# Mutating a nanobody against an archaeal L7Ae-family protein

An exposed helical valine, with glutamates on one side and lysines on the other, marks the binding site on this archaeal protein of the ribosomal L7Ae/L30e/S12e/Gadd45 family. All structures and binding effects below come from modelling, not from experiment.

Target: MAKAQDKTVKDIKALLEKKKILIGTKTTLKALRAGKLAKAFLAINCSEATKEDLRHYTTGSSVEVVQTHLNSEELGVVCKKSFTVSLLGVLK

Starting nanobody: QVQLQESGGGLVQAGGSLRLSCAASGQTFSLSSMGWFRQAPGKEREFVALILLRIDSTYYADSVQGRFTISRDNAETTVYLQMNSLKPEDTAVYYCAASRRAPWRNADNFNYWGQGTQVTVSS

Co-folded model of the target and the binder:
């Protein structure tokens, strides 16, 4: 029986094809502070400092924050990057 | 220690299909990724396909996207490469590779390698 691909992974892959995704902590947080972010995905090993920044800037907003089950190496591979990725953003 | 054994290589006409298998044995329970690389004579070893075993996510080189499918058996640590619409330029030795980490498509990031299986596609 073929194992179904993870929904979070499918969603991220679809967003990558549509070029609506920001890859990396710095870029994502910049867009978040500018009010341009709709959604964020976090690796399970995303730093506590980054999580606090997310909570700070998303309090009272409609920005969806998704804690994934992927570590940053896996998330990097999903994004087709040779480096680890702790945070992804989706633009409005 | 992990040992990898490829099978399924051979000679096939252009447009044909082959299915490669890679059986992993030994301490396989902590493997995070398995994949396929290939090397034609006089060329550098190149990435073909990767599967992340924990999340069952797959990735392909552009040259094989849509023609090759990597998959695995849920019950065993065995991965497969279904190769359809084969072209003469797919001729190479195909190597199975595995890692305890989730490396992106660089051969240097893989710790375990099989001995290779020859695939020859005639015109």
């Amino acid at each position: 029986m073929a194992k179904a691909q993870d929904k979070t992974v499918k969603d991220i892959k679809a967003l990558l094809e549509k070029k609506k995704i920001l890859i990396g902590t710095k870029t994502t947080l910049k867009a978040l502070r500018a009010g341009k972010l709709a959604k964020a995905f976090l690796a399970i090993n995303c730093s506590e400092a980054t999580k606090e920044d997310l909570r700070h800037y998303t309090t009272g907003s409609s920005v969806e924050v998704v804690q994934t089950h992927l570590n940053s190496e896996e998330l990097g591979v999903v994004c087709k990057k040779s480096f680890t990725v702790s945070l992804l953003g989706v633009l409005k | 220690q992990v040992q990898l054994q490829e099978s399924g290589g051979g000679l096939v006409q252009a447009g044909g299909s082959l299915r490669l298998s890679c059986a992993a044995s030994g301490q396989t329970f902590s493997l995070s990724s398995m994949g396929w690389f290939r090397q034609a004579p006089g060329k550098e070893r190149e990435f073909v396909a990767l599967i992340l075993l924990r999340i069952d996510s797959t990735y392909y080189a552009d040259s094989v996207q849509g023609r090759f499918t990597i998959s695995r058996d849920n019950a065993e640590t065995t991965v497969y490469l279904q190769m359809n619409s084969l072209k003469p330029e797919d001729t190479a030795v195909y190597y199975c590779a595995a890692s305890r980490r989730a490396p992106w498509r660089n051969a240097d990031n893989f710790n375990y390698w099989g001995q290779g299986t020859q695939v020859t596609v005639s015109s």

Numbering is sequential along each chain, not by an antibody scheme. The nanobody's CDR2 and CDR3 loops converge on that valine, target Val77. Each step mutates the nanobody and is compared with the reference, the best design so far.

## 1. S57G + R101K

Ser57 in CDR2 hydrogen-bonds to target Lys13, and Arg101 in CDR3 packs against target Glu73 in a salt bridge. Predicted affinity decreases, and the starting design remains the reference. No reliable pose emerges. Glycine cannot make the side-chain hydrogen bond and lysine has a shorter reach, so either may contribute.

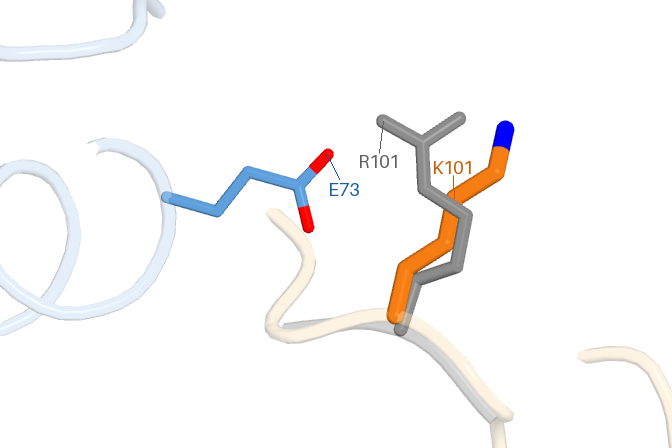
R101K beside Glu73, with the old side chain gray, the new one orange and target residues blue. Each close-up shows one of several predicted models, with close polar atoms joined by dashes; the text follows the consensus of the predictions, so the two can differ.

## 2. S57E + N106D

Ser57 again starts with its bond to target Lys13, while Asn106 in CDR3 has no stable contact. The pair is predicted to bind better and becomes the reference. Glu57 forms a salt bridge with Lys13 and packs against target Val9, although nanobody Tyr59 loses contact with Lys13 and Val78. Asp106 makes no lasting contact, so the charge pair is the likelier cause.

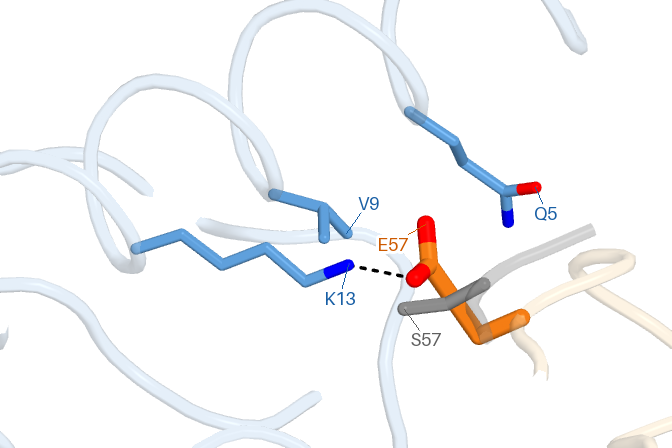
S57E with target Gln5, Val9 and Lys13.

## 3. L50E + R101Y

Leu50 in CDR2 grazes target Val77, and Arg101 rests on Glu73. The variant scores far below the reference and is dropped. Its placement is uncertain, but a carboxylate near valine and a lost positive charge near glutamate are both plausible costs.

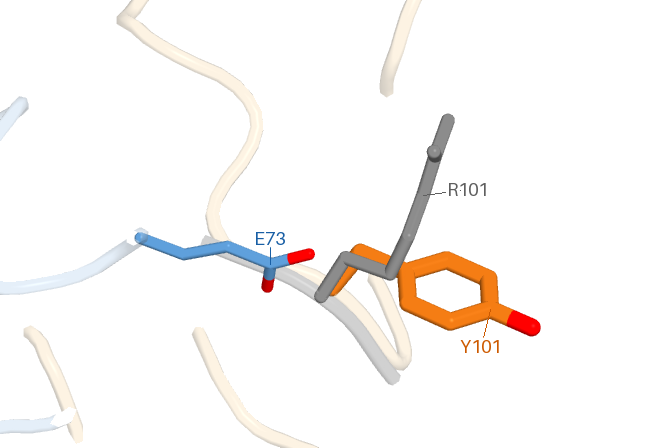
R101Y beside target Glu73.

## 4. L52V + R54G + Y59F

In CDR2, Leu52 packs against target Glu74 and Val77, and Tyr59 against Val77. Arg54 forms a salt bridge with Glu74 and a hydrogen bond to the His69 backbone. Predicted affinity decreases sharply, so none is kept. The complex is poorly defined, perhaps because glycine can make neither of arginine's polar contacts.

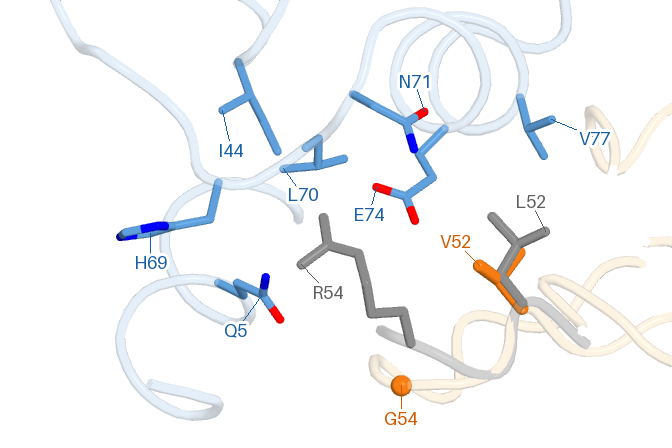
R54G and L52V overlaid on the reference pose, near target His69, Glu74 and Val77.

## 5. F110W

Phe110 in CDR3 has no persistent target contact. This mutation is expected to help and enters the reference. Trp110 also stays off the target, while nanobody Tyr59 gains packing against Lys13 and Lys80. The larger ring may act indirectly by supporting the binding loops.

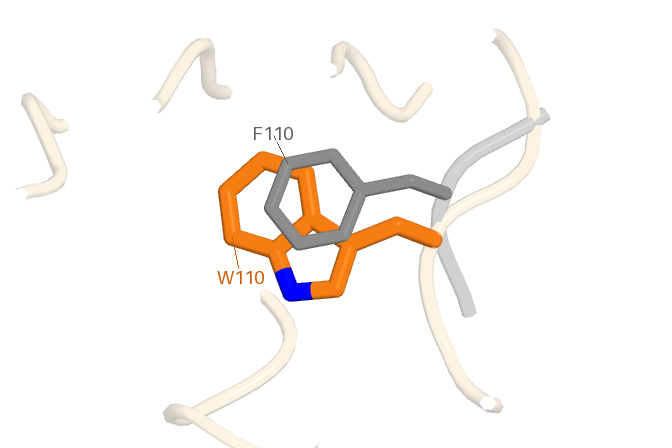
F110W, with no target residue close enough to draw.

## 6. L50D + Y59W + P103T

Leu50 and CDR3 Pro103 lightly touch target Val77, and Tyr59 lies against Lys13, Val77 and Lys80. The combination is predicted to bind much worse and is discarded. Asp50 has no stable contact, Thr103 still grazes Val77, and Trp59 retains only Lys80. Nanobody Trp104 also loses target Ser82. Thinner packing over Val77 may explain the decrease.

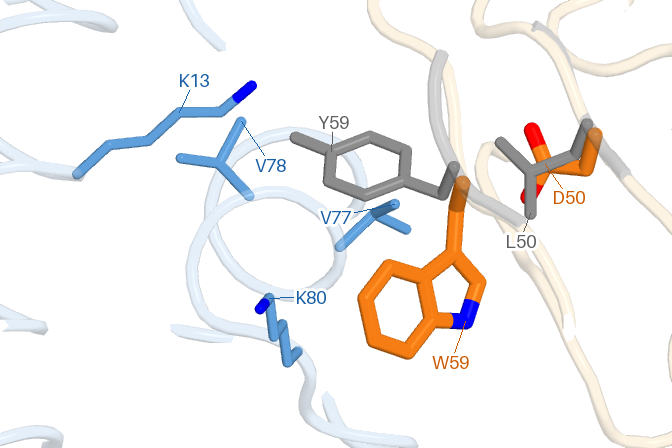
Y59W and L50D with target Lys13, Val77, Val78 and Lys80.

## 7. P103M

Pro103 sits at the fringe of target Val77. Predicted affinity is essentially unchanged, and proline stays. Met103 makes the same marginal contact, while Trp104 loses target Ser82. The proline ring thus appears dispensable, and a longer side chain adds little.

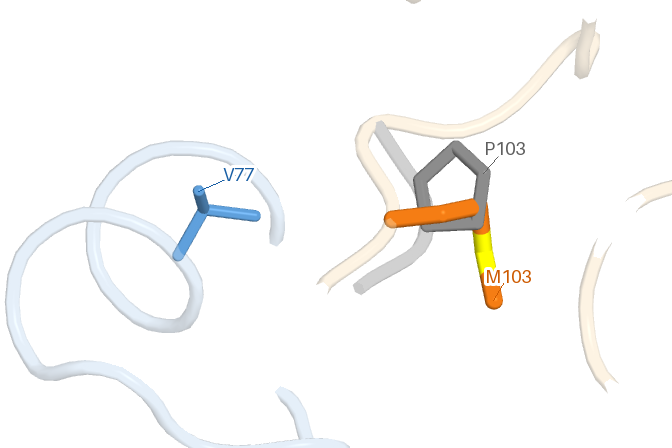
P103M beside target Val77.

## 8. Y59H + R101I

Tyr59 spans target Lys13, Val77 and Lys80, and Arg101 pairs with Glu73. These mutations are expected to hurt substantially, and the reference stands. His59 keeps Val77 and Lys80 and hydrogen-bonds to the Val77 backbone, but loses Lys13. Ile101 touches Glu73 without a salt bridge, and nanobody Glu57 moves from Val9 to Val78. The new hydrogen bond apparently cannot offset the losses.

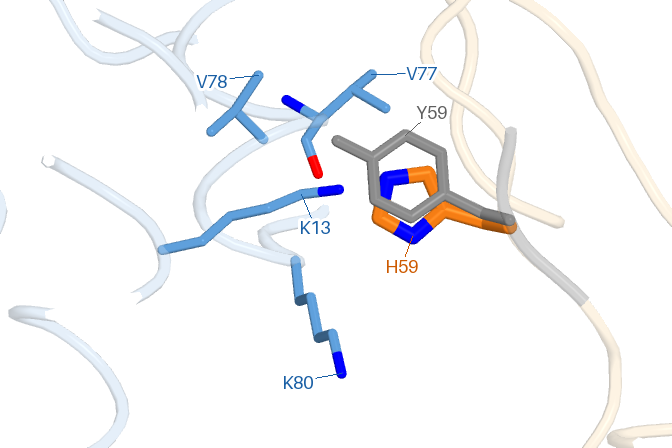
Y59H among target Lys13, Val77, Val78 and Lys80.

## 9. I55N + R101I

Ile55 in CDR2 packs against target Gln5 and Leu70, while Arg101 engages Glu73. Predicted affinity falls steeply, and both mutations are set aside. No dependable pose results. Polar asparagine may cover Leu70 poorly, but R101I could equally be responsible.

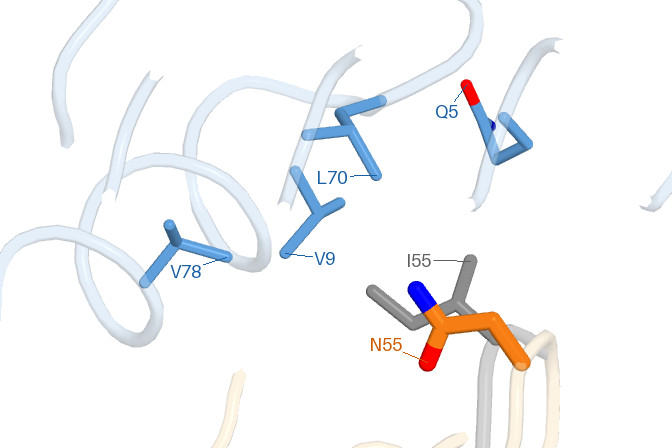
I55N superimposed on the reference pose, with target Gln5, Val9, Leu70 and Val78.

## 10. E57T + R101H + W104Y

Glu57 pairs with target Lys13 and touches Val9, close to the like-charged Asp6. Arg101 pairs with Glu73, and Trp104 in CDR3 covers Val77, Lys80, Lys81 and Ser82. The variant scores well below the reference and is not retained. Thr57 only brushes Val9 and Lys13, His101 packs against and hydrogen-bonds to Glu73, and Tyr104 misses Ser82. Losing two salt bridges and some aromatic surface probably adds up.

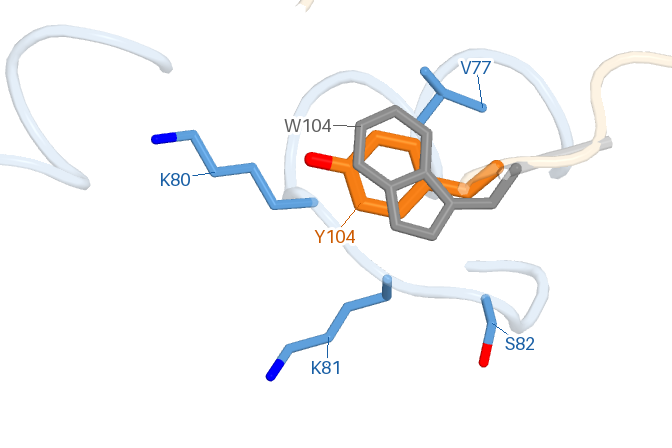
W104Y against target Val77, Lys80, Lys81 and Ser82.

## 11. L52A + I55Y + Y59S

Leu52 contacts target Glu74 and Val77, Ile55 contacts Gln5 and Leu70, and Tyr59 reaches Lys13, Val77 and Lys80. A large decrease in predicted affinity leaves the reference in place. The model finds no convincing arrangement. Alanine and serine would uncover Val77, and tyrosine may crowd Leu70.

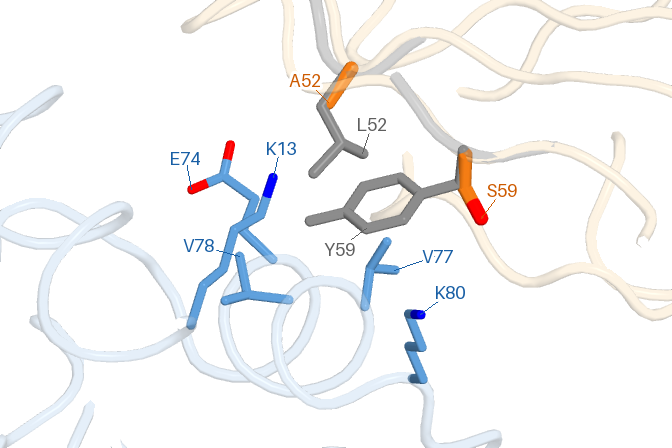
Y59S and L52A laid onto the reference pose, near target Lys13, Glu74, Val77 and Lys80.

## 12. L50F + A102V

Leu50 skims target Val77. Ala102 in CDR3 packs against Glu73 and Glu74, and its backbone hydrogen-bonds to Glu73. The pair is predicted to bind worse and is not adopted. Phe50 now packs against Val77, but Val102 keeps only its Glu73 packing and the pose shifts. Tyr59 loses target Lys13 and Val77, Glu57 trades Val9 for Val78, and Trp104 gains Phe83. Added bulk at either position may displace the loops.

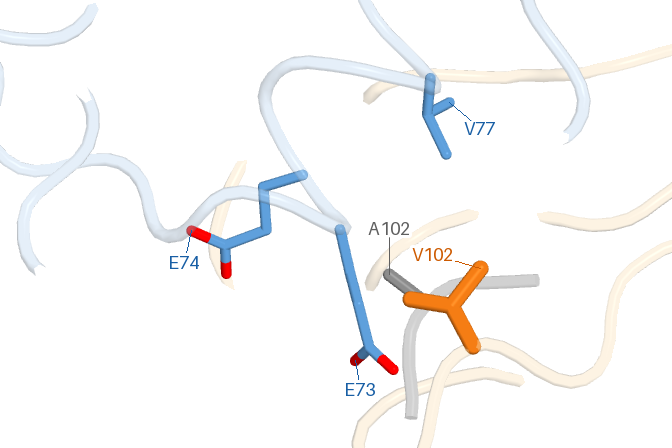
A102V with target Glu73, Glu74 and Val77.

## 13. R54E + Y59W

Arg54 binds target Glu74 and the His69 backbone, and Tyr59 packs against Lys13, Val77 and Lys80. Predicted affinity decreases greatly, and the reference is unchanged. The pose is unresolved. Glu54 would be expected to repel Glu74, although Y59W also appeared in the low-scoring step 6.

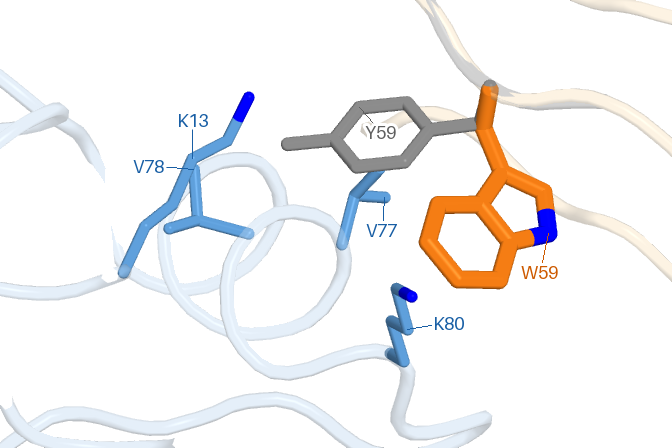
Y59W placed on the reference pose, with target Lys13, Val77, Val78 and Lys80.

## 14. L52K + R54Q + R101K

Leu52 lies on target Glu74 and Val77, while Arg54 and Arg101 pair with Glu74 and Glu73, respectively. Together the mutations are expected to hurt badly, and none carries forward. Without a trustworthy pose, the likely costs are a charge beside Val77 and the loss of the Arg54 salt bridge.

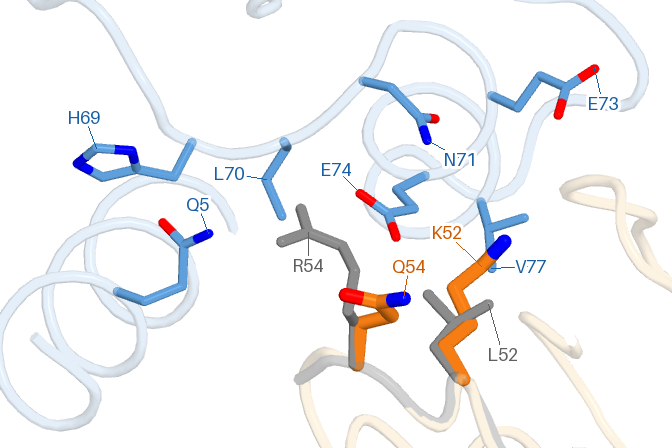
R54Q and L52K overlaid on the reference pose, near target His69, Glu73, Glu74 and Val77.

## 15. L52H

Leu52 packs between target Glu74 and Val77. The mutant is predicted to bind far worse, so leucine stays. This change alone leaves the model without a settled pose, suggesting that a flat, polar ring cannot replace leucine's aliphatic fit.

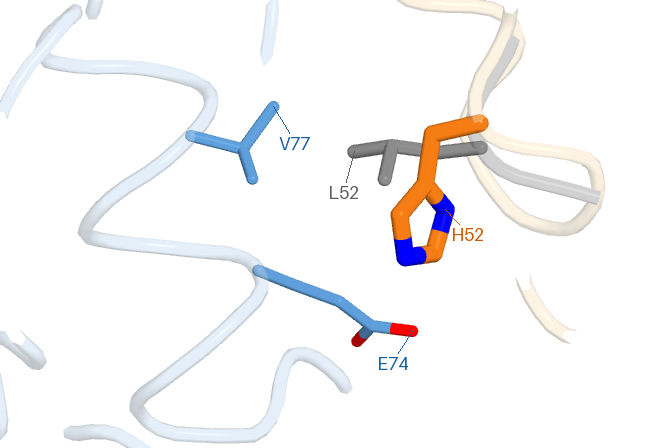
L52H beside target Glu74 and Val77.

## 16. R54K + R101K + W104D

Arg54 engages target His69 and Glu74, Arg101 engages Glu73, and Trp104 covers Val77 and Lys80 through Ser82. The variant scores far below the reference and is dropped. No clear binding mode appears. The lysines preserve charge but not arginine's hydrogen-bond geometry, and aspartate removes a broad packing surface, so the causes cannot be separated.

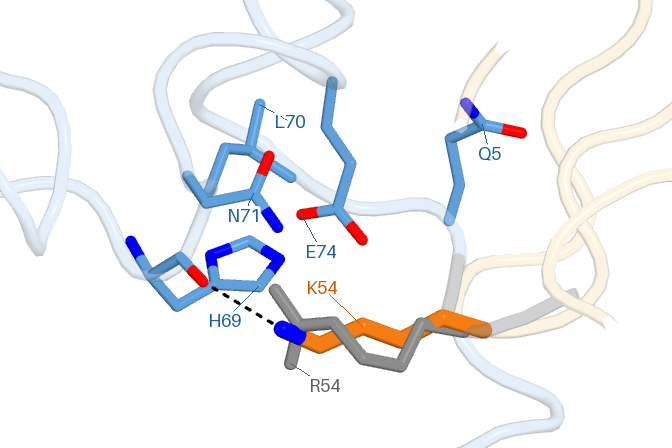
R54K with target Gln5, His69, Leu70, Asn71 and Glu74.

## 17. Y59H + R101P

Tyr59 rests on target Lys13, Val77 and Lys80, and Arg101 on Glu73. Predicted affinity drops markedly, and the reference holds. The contacts cannot be assigned reliably. Histidine offers less surface than tyrosine, while proline removes a charge and may distort CDR3.

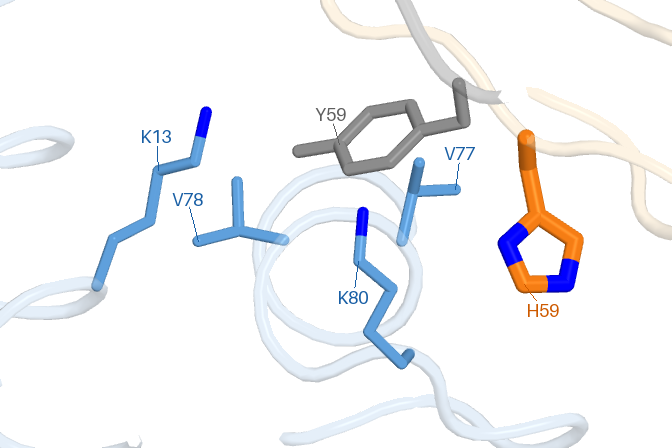
Y59H near target Lys13, Val77, Val78 and Lys80.

## 18. L52F + R101K

Leu52 touches target Glu74 and Val77, and Arg101 forms its Glu73 salt bridge. This pair is predicted to bind much worse and is discarded. The pose is indeterminate. Phenylalanine is nonpolar, so shape may also matter at position 52, though R101K confounds the comparison.

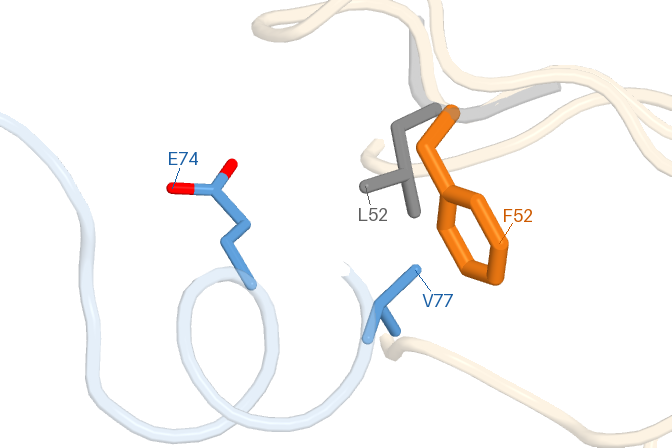
L52F beside target Glu74 and Val77.

## 19. P103V + N109E + N111D

Pro103 just reaches target Val77, while Asn109 and Asn111 in CDR3 have no stable contacts. Predicted affinity increases, and all three mutations join the reference. Val103 remains marginal and neither acid holds a target contact. Tyr59 loses target Lys80, Trp104 loses Ser82, and Arg101 loses its salt bridge. These changes do not explain the gain, which might reflect loop conformation or long-range attraction to the lysine-rich target.

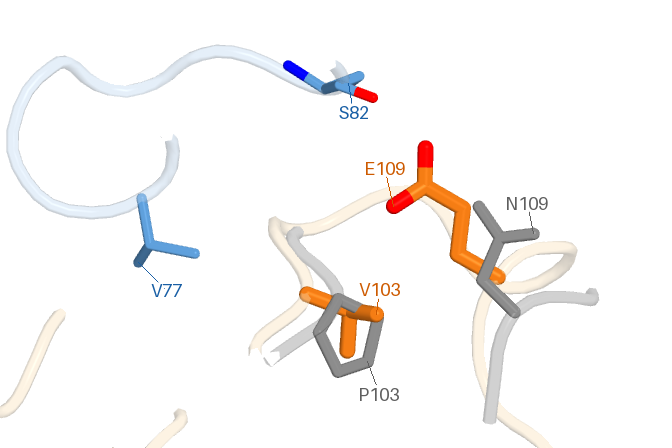
P103V and N109E with target Val77 and Ser82.

## The resulting design

The best design comes from step 19 and carries S57E + P103V + N106D + N109E + F110W + N111D. It is predicted to bind far better than the start, with a confidently modelled interface. In that model, Asp106 hydrogen-bonds to target Ser82, and Trp104 to the Lys80 backbone.

Final nanobody: QVQLQESGGGLVQAGGSLRLSCAASGQTFSLSSMGWFRQAPGKEREFVALILLRIDETYYADSVQGRFTISRDNAETTVYLQMNSLKPEDTAVYYCAASRRAVWRDADEWDYWGQGTQVTVSS

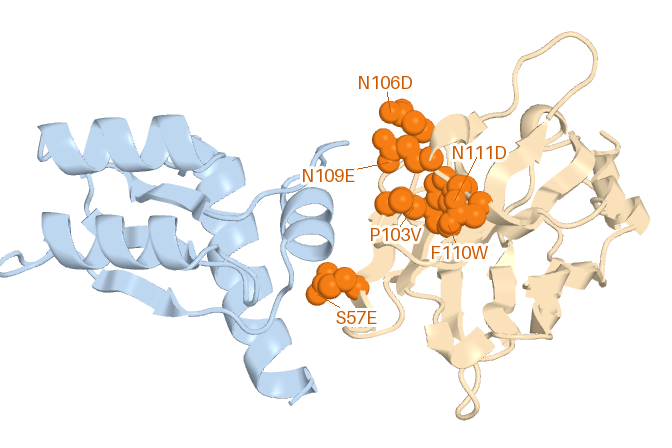
The whole final complex, with the target pale blue, the nanobody pale orange and side chains that differ from the start as orange spheres.

## What the predictions favor

The predictions favor nonpolar cover over target Val77, supplied by nanobody Leu52, Tyr59 and Trp104, with aliphatic Ile55 against Leu70. Around it, they favor complementary charges: Arg54 for target Glu74 and the His69 backbone, and Glu57 for Lys13. Small Ala102 fits against Glu73 and Glu74. Arg101 is worth keeping beside Glu73, since every variant replacing it scores lower, but it is never changed alone and its salt bridge is absent from the final model.

The more promising room for change lies at the edge of the interface and beyond. Position 103 accepts methionine or valine, Trp110 is expected to help, and the improved designs carry acids at 106, 109 and 111.

The clearest thing to avoid is histidine at 52. Evidence from combined mutations also argues against other replacements of Leu52, acids at 50 or 54, added bulk at 50 and 102 together, and exchanging Tyr59 or Trp104.